# Fitting a helical minibinder to a DUF6922 protein

We start with a minibinder of 65 residues, its first two helices lying against a bacterial DUF6922 domain-containing protein. Every structure here is computed, and every binding outcome is inferred from those structures, with nothing measured.

Our target: MNNASQIILYNIFMTLPLFVAQYFWGDNLQEINLEKHAKYIAQTLLERGDTEALNWLFSVFPKQVIKKNLPDLKMSKKSTHFWKIYLS

Our starting binder: QSAMEQVMEMLSEFRRKAIENGASEEEIEEGANWLWLRAKRAILKEAGLLEEEEETQAEEEEDIN

Along the binder's first helix, Met10 rests on the target's Thr51, Leu54, Trp83 and Tyr86. From the second, Trp34 lies against target Lys78, Ser79, Phe82 and Trp83, while Arg38 hydrogen-bonds to the target's backbone. We build each mutant on the best design so far, the reference, and compare the two.

## Around target Thr51 and Ile85

First comes p.Val7Ser/p.Ala23Leu. Binder Val7, in the first helix, touches target Thr51, while Ala23, in a loop, has no lasting contact. In the predictions, the pair appears to boost binding, and it becomes the reference. Ser7 adds a hydrogen bond to Thr51, and Leu23 reaches target Ile85, as does binder Asn21. Either pairing, polar with polar or hydrophobic with hydrophobic, could explain the gain.

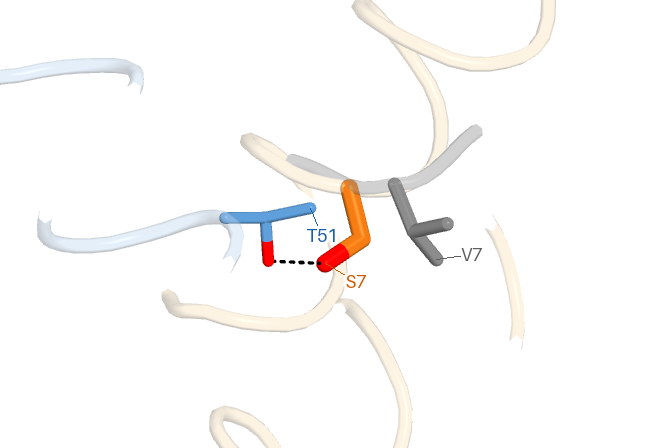
Here is p.Val7Ser beside Thr51, with the old side chain gray, the new one orange and the target blue. These views use one predicted model apiece and draw its polar contacts as dashes; only those that persist from model to model count as bonds in the text.

Next is p.Asn21Met/p.Ala39Ser. Asn21, in the first helix, touches target Ile85 and hydrogen-bonds to Ser88; Ala39, in the second, grazes target Thr51. The predicted effect is much weaker binding, so we keep the reference. Ser39 meets Thr51 and Met21 still touches Ile85, but the Ser88 bond is gone. Losing the amide may be the cost, though we cannot separate the two mutations.

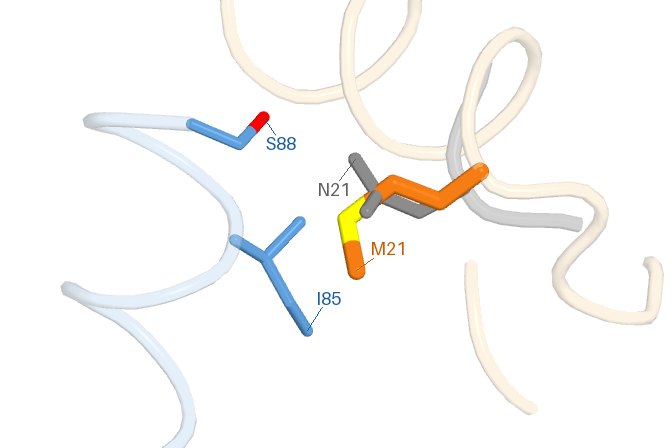
We see p.Asn21Met with target Ile85 and Ser88.

Now take p.Lys17Ile/p.Ala18Ile, in the first helix. Lys17 lies along target Ile85, Tyr86 and Ser88, bonding to the Ser88 backbone, and Ala18 just brushes Ile85. This variant is predicted to engage the target far less strongly than the reference, and we drop it. Ile17 retains only Ile85, Ile18 finds no partner, and binder Phe14 loses target Phe82 and Ile85. Isoleucine lacks lysine's reach and polar tip, which probably contributes.

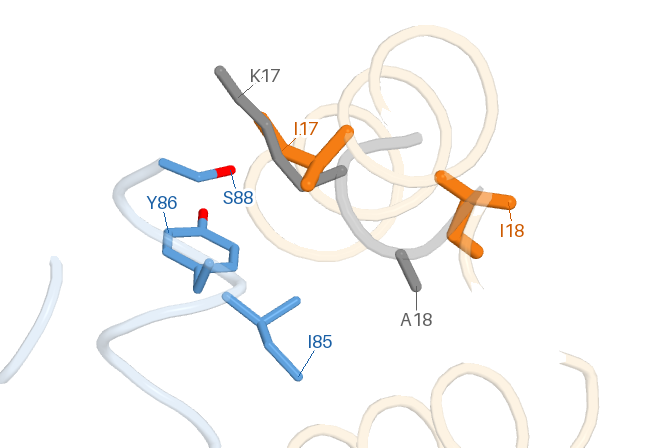
This is p.Lys17Ile/p.Ala18Ile near target Ile85, Tyr86 and Ser88.

## The patch at target Phe82 and Tyr86

On the same helix we have p.Glu13Pro/p.Phe14Tyr. Glu13 touches target Tyr86, and Phe14 sits against target Phe82, Ile85 and Tyr86. Honestly, this mutant looks like a large step backward in predicted binding, so the reference stands. Pro13 keeps Tyr86, but Tyr14 loses Ile85, and binder Met10 shifts off target Trp83. Proline may distort the helix, and tyrosine's hydroxyl may suit this hydrophobic patch poorly.

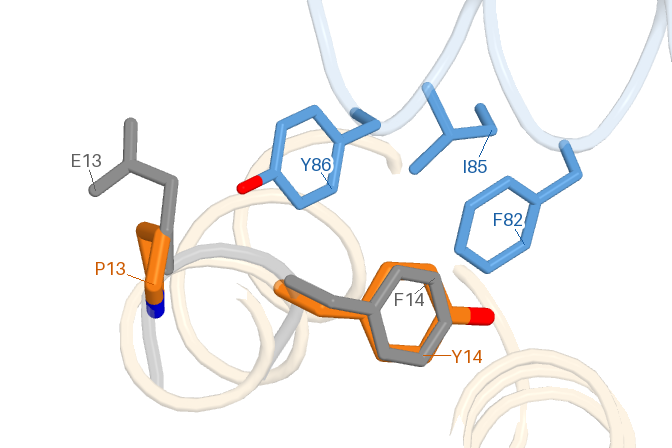
Target Phe82, Ile85 and Tyr86 appear with p.Glu13Pro/p.Phe14Tyr.

With p.Phe14Leu/p.Glu60Ile, that same phenylalanine changes alongside a third-helix glutamate that has no stable contact. Our model estimates that the pair boosts binding, and both mutations carry forward. Leu14 holds target Ile85 and Tyr86 but releases Phe82, which binder Glu30 now touches, and binder Met10 gains target Phe58. A smaller hydrophobic residue may let the helices settle differently. Ile60 finds no partner, although an indirect contribution remains possible.

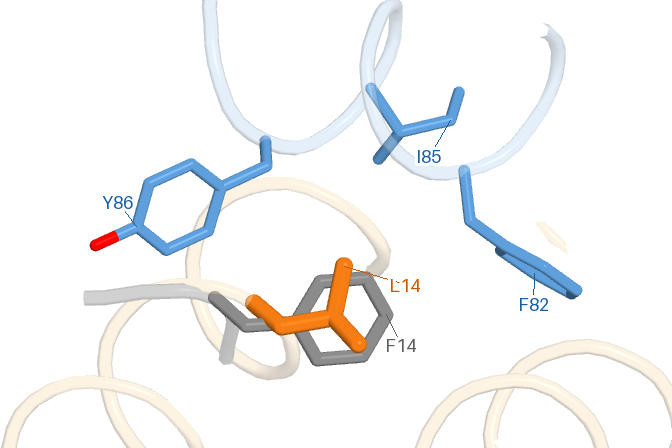
Here p.Phe14Leu is drawn with target Phe82, Ile85 and Tyr86.

Then comes p.Glu13Ile alone, replacing the glutamate that leans on target Tyr86. If the binder takes it on, engagement is expected to be roughly preserved, and the reference keeps Glu13. Ile13 also touches Tyr86, though some contacts elsewhere slip. That suggests the charge here is dispensable.

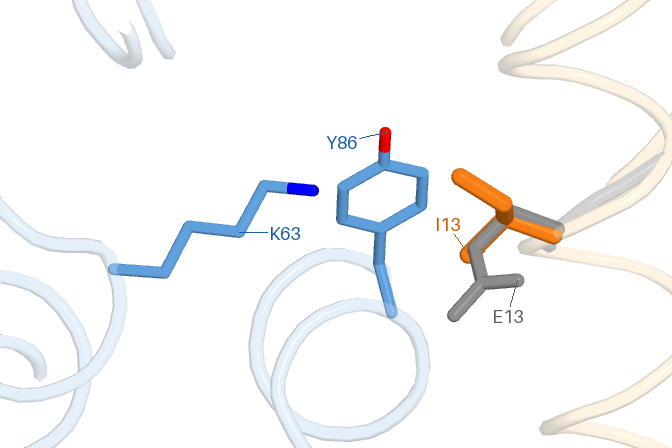
We see p.Glu13Ile with target Lys63 and Tyr86.

## The target's Asp50 loop and the flanking helices

Consider p.Asn21Ser/p.Lys45His. Asn21 contacts target Ile85 and Ser88, while Lys45, in the second helix, forms salt bridges with target Asp50 and Glu52. The likely effect, as computed, is far weaker binding, and neither mutation stays. The binder cannot be placed reliably, so we have no new contacts to read. Serine may be too short for Ser88, and mostly neutral histidine may be a poor partner for those carboxylates.

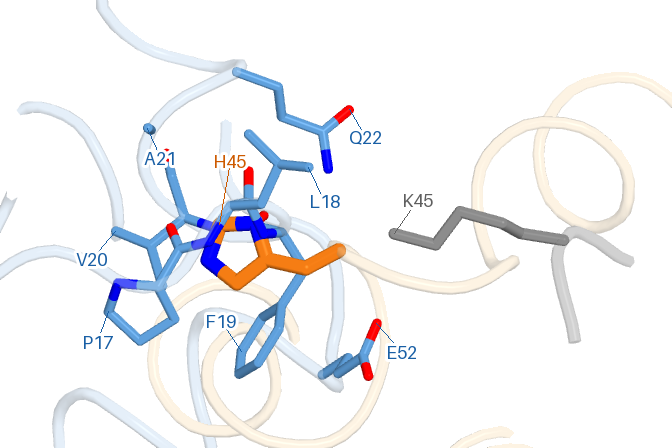
Overlaid on the earlier pose, p.Lys45His appears with target residues including Phe19, Gln22 and Glu52.

Both halves of p.Glu30Phe/p.Arg38Leu lie in the second helix. Glu30 touches target Phe82 and forms a salt bridge with Lys78; Arg38 bonds to the target backbone at Leu45, Leu46, Glu47 and Gly49. As modelled, the pair appears to compromise binding severely, and we set it aside. No trustworthy arrangement emerges. Neither new side chain can supply those polar interactions, which is a plausible cause.

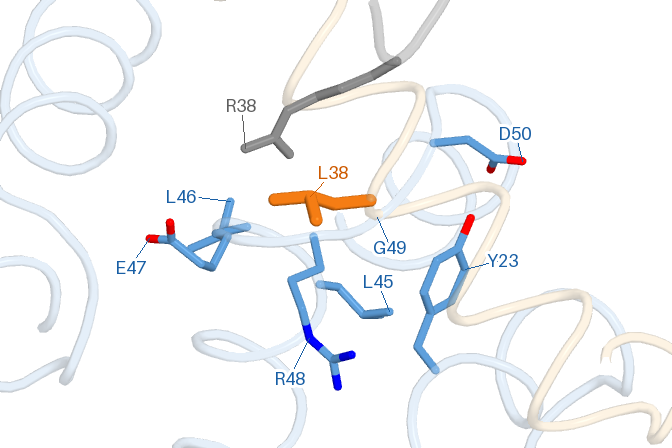
Overlaid on the earlier pose, p.Arg38Leu appears with target Tyr23 and Leu45 through Asp50.

In the third helix, p.Glu61Asp shortens a residue with no persistent target contact. This variant is predicted to engage about as strongly as the reference, which we retain. Asp61 keeps the charge and likewise has no partner, so presumably little changes.

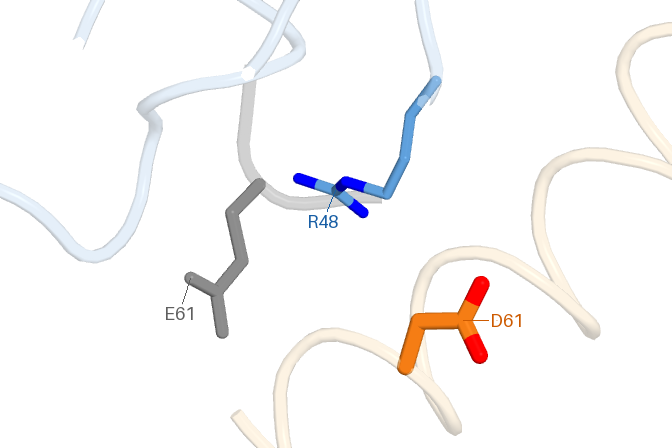
Here is p.Glu61Asp with target Arg48, the old binder overlaid on the new pose.

Back in the first helix is p.Leu14Tyr/p.Ala18Tyr. Leu14 rests on target Ile85 and Tyr86, and Ala18 skims Ile85. Frankly, the prediction looks like a major step backward, so both original residues stay. Tyr14 trades Ile85 for target Phe82, while Tyr18 makes no lasting contact. Tyrosine at 14 has now lost Ile85 twice, hinting at a poor fit, but enlarging residue 18 has also twice accompanied a decline.

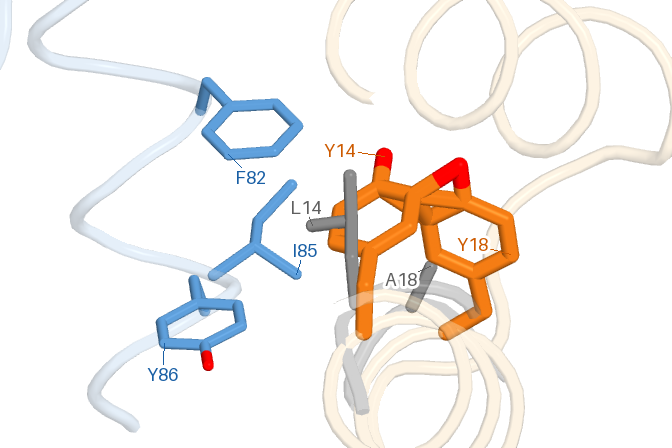
Target Phe82, Ile85 and Tyr86 appear with p.Leu14Tyr/p.Ala18Tyr.

## The binder's second and third helices

Next, p.Gln57Tyr changes a third-helix glutamine that has no regular partner on the target. Our model estimates essentially no change in binding, and Gln57 stays. The ring finds no steady contact either, which probably explains the result.

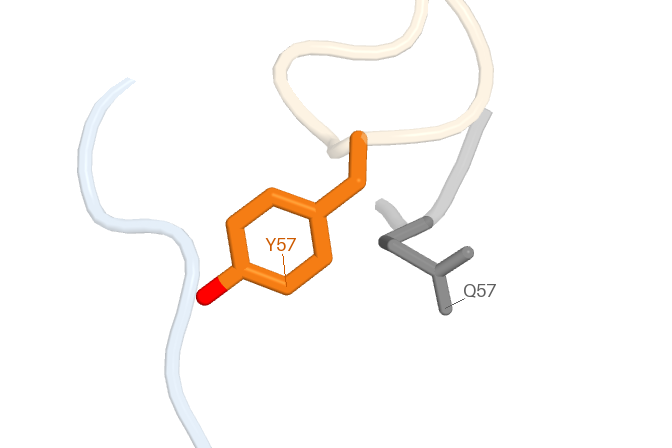
This is p.Gln57Tyr, old binder overlaid on the new pose, with no target residue close enough to draw.

At the same unengaged position we have p.Gln57Thr. If the binder takes this on, its predicted engagement is about the same, and the reference holds. Thr57 also stays clear of the target, so in this arrangement size seems to matter little here.

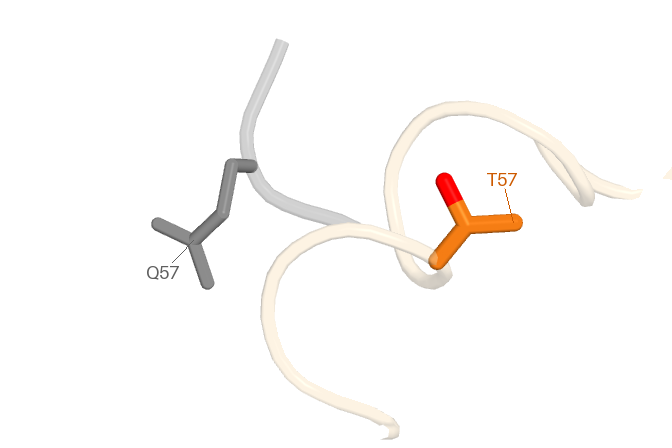
This is p.Gln57Thr, old binder overlaid on the new pose, with no target residue within drawing range.

Now take p.Ile19Asp/p.Arg38Lys. Ile19, in the first helix, has no stable target contact, while Arg38 bonds to the target backbone between Leu45 and Gly49. By the computation, the pair appears to compromise binding, and we leave it behind. Lys38 bonds to Glu47 and Gly49 but misses Leu45 and Leu46, and binder Glu30 loses target Lys78. Those losses may matter, or Asp19, still without a partner, may destabilize its helix.

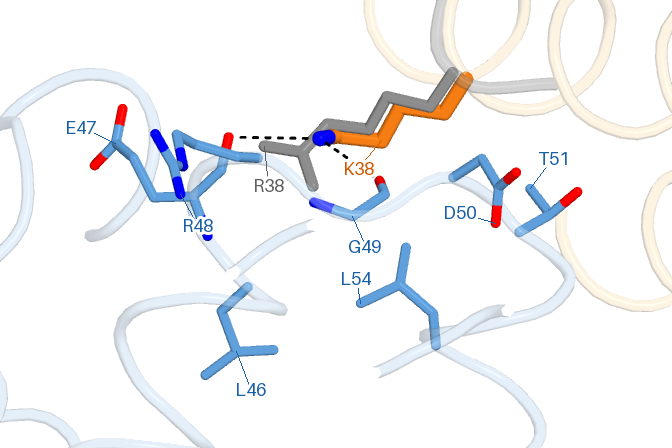
We see p.Arg38Lys with target Leu46 through Thr51 and Leu54.

Then there is p.Glu13Trp/p.Trp34Ile. Glu13 touches target Tyr86; Trp34 spans target Lys78, Ser79, Phe82 and Trp83, hydrogen-bonding to Ser79. The expected effect is much weaker binding, so the reference is unchanged. The placement is too uncertain to give contacts. I suspect isoleucine cannot replace the broad indole ring and its hydrogen bond, though bulky Trp13 could also interfere.

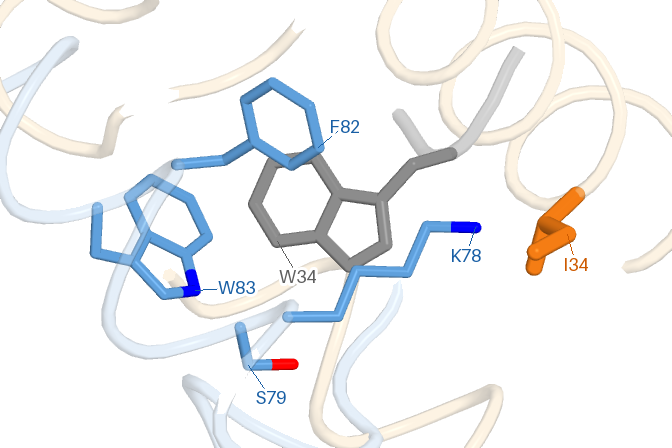
Overlaid on the earlier pose, p.Trp34Ile appears with target Lys78, Ser79, Phe82 and Trp83.

With p.Glu53Ala, we change a third-helix glutamate that makes no sustained target contact. This variant is predicted to engage more strongly than the reference, and replaces it. Ala53 has no partner either, but binder Arg41 gains a salt bridge to target Asp50, and binder Gln57 and Glu61 reach target Arg48. Meanwhile, binder Arg38 gives up its bonds to Leu45, Leu46 and Gly49. The effect seems indirect: alanine favors helices, and removing a charge may help this acidic segment settle.

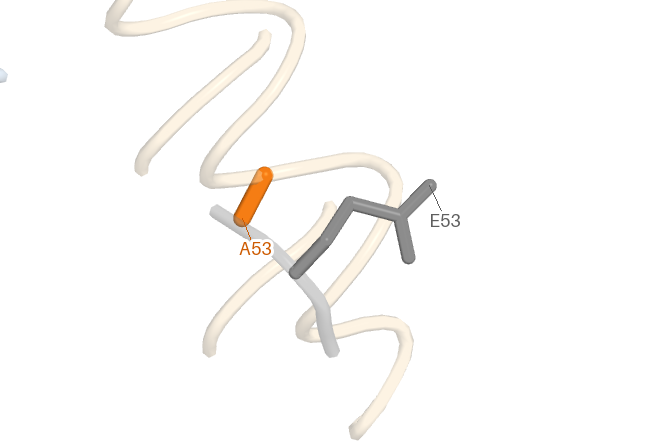
Here is p.Glu53Ala, old binder overlaid on the new pose, with no target residue near enough to draw.

## Target Ile85 and the backbone near Gly49

We turn to p.Leu14Ile/p.Asn21Phe. Both original residues touch target Ile85, with Leu14 also on Tyr86 and Asn21 bonded to Ser88. Honestly, this looks like a big setback in modelled binding, and we discard it. There is no dependable structure to inspect. Isoleucine's branching near the backbone may fit badly, and phenylalanine cannot make asparagine's side-chain hydrogen bond.

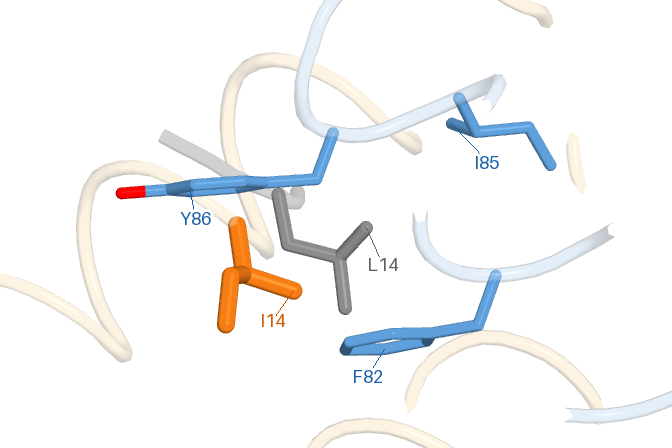
Target Phe82, Ile85 and Tyr86 appear with p.Leu14Ile.

Now consider p.Glu30Val/p.Arg38Lys. In this reference, Glu30 touches target Lys78 and Phe82, while Arg38 rests on target Asp50 and bonds to the backbone at Glu47 and Thr51. Our model estimates that binding is about unchanged, so the reference stays. Val30 loses contact, but Lys38 keeps arginine's partners and adds target Gly49. Lysine may suffice now that arginine does less, though its companion mutation also differs from before.

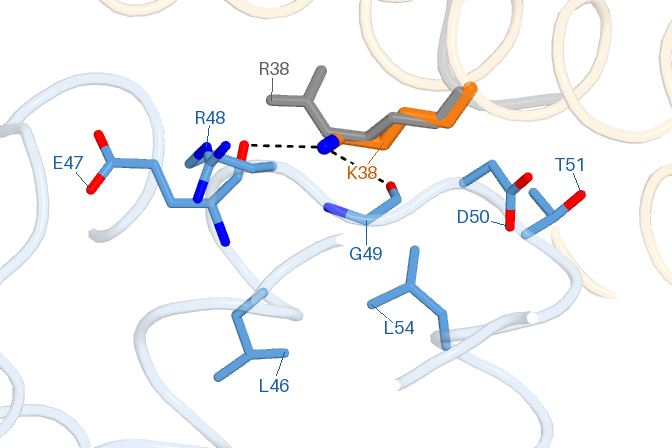
Here p.Arg38Lys is drawn with target Leu46 through Thr51 and Leu54.

## The whole interface

The best design overall carries p.Val7Ser/p.Phe14Leu/p.Ala23Leu/p.Glu53Ala/p.Glu60Ile. It is confidently placed, and its predicted binding is far better than the start's.

Its sequence: QSAMEQSMEMLSELRRKAIENGLSEEEIEEGANWLWLRAKRAILKEAGLLEEAEETQAEIEEDIN

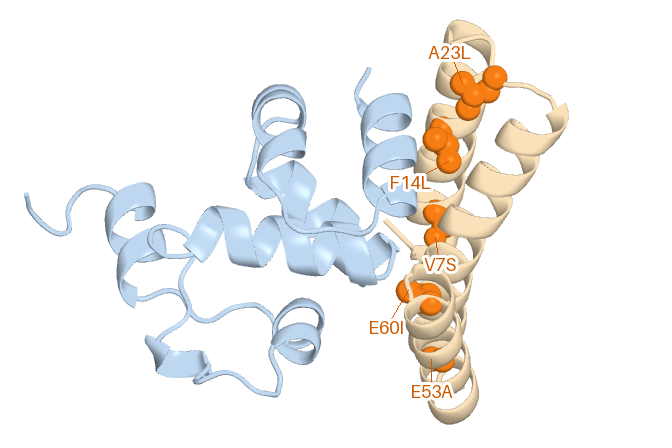
The final complex shows the target in pale blue, the binder in pale orange and the side chains that differ from the start as orange spheres.

So what does this target want? The predictions favor a hydrophobic center, with binder Met10 and Trp34 against the target's aromatic residues and leucines at 14 and 23 on target Ile85. Around it they favor polar partners: Ser7 for target Thr51, Lys17 and Asn21 for target Ser88, and Arg41 and Lys45 for target Asp50. Binder position 38 seems to need a long, positive hydrogen-bond donor, with arginine the safer choice. They also favor alanine at 53, with the third helix reaching target Arg48.

The predictions disfavor designs that give up Lys17, Asn21, Trp34 or Lys45, enlarge Ala18, or carry proline at 13, tyrosine or isoleucine at 14, or leucine at 38. Each of those warnings comes from paired mutations, as do the gains at 7, 14 and 23, so the share belonging to any one residue remains an inference.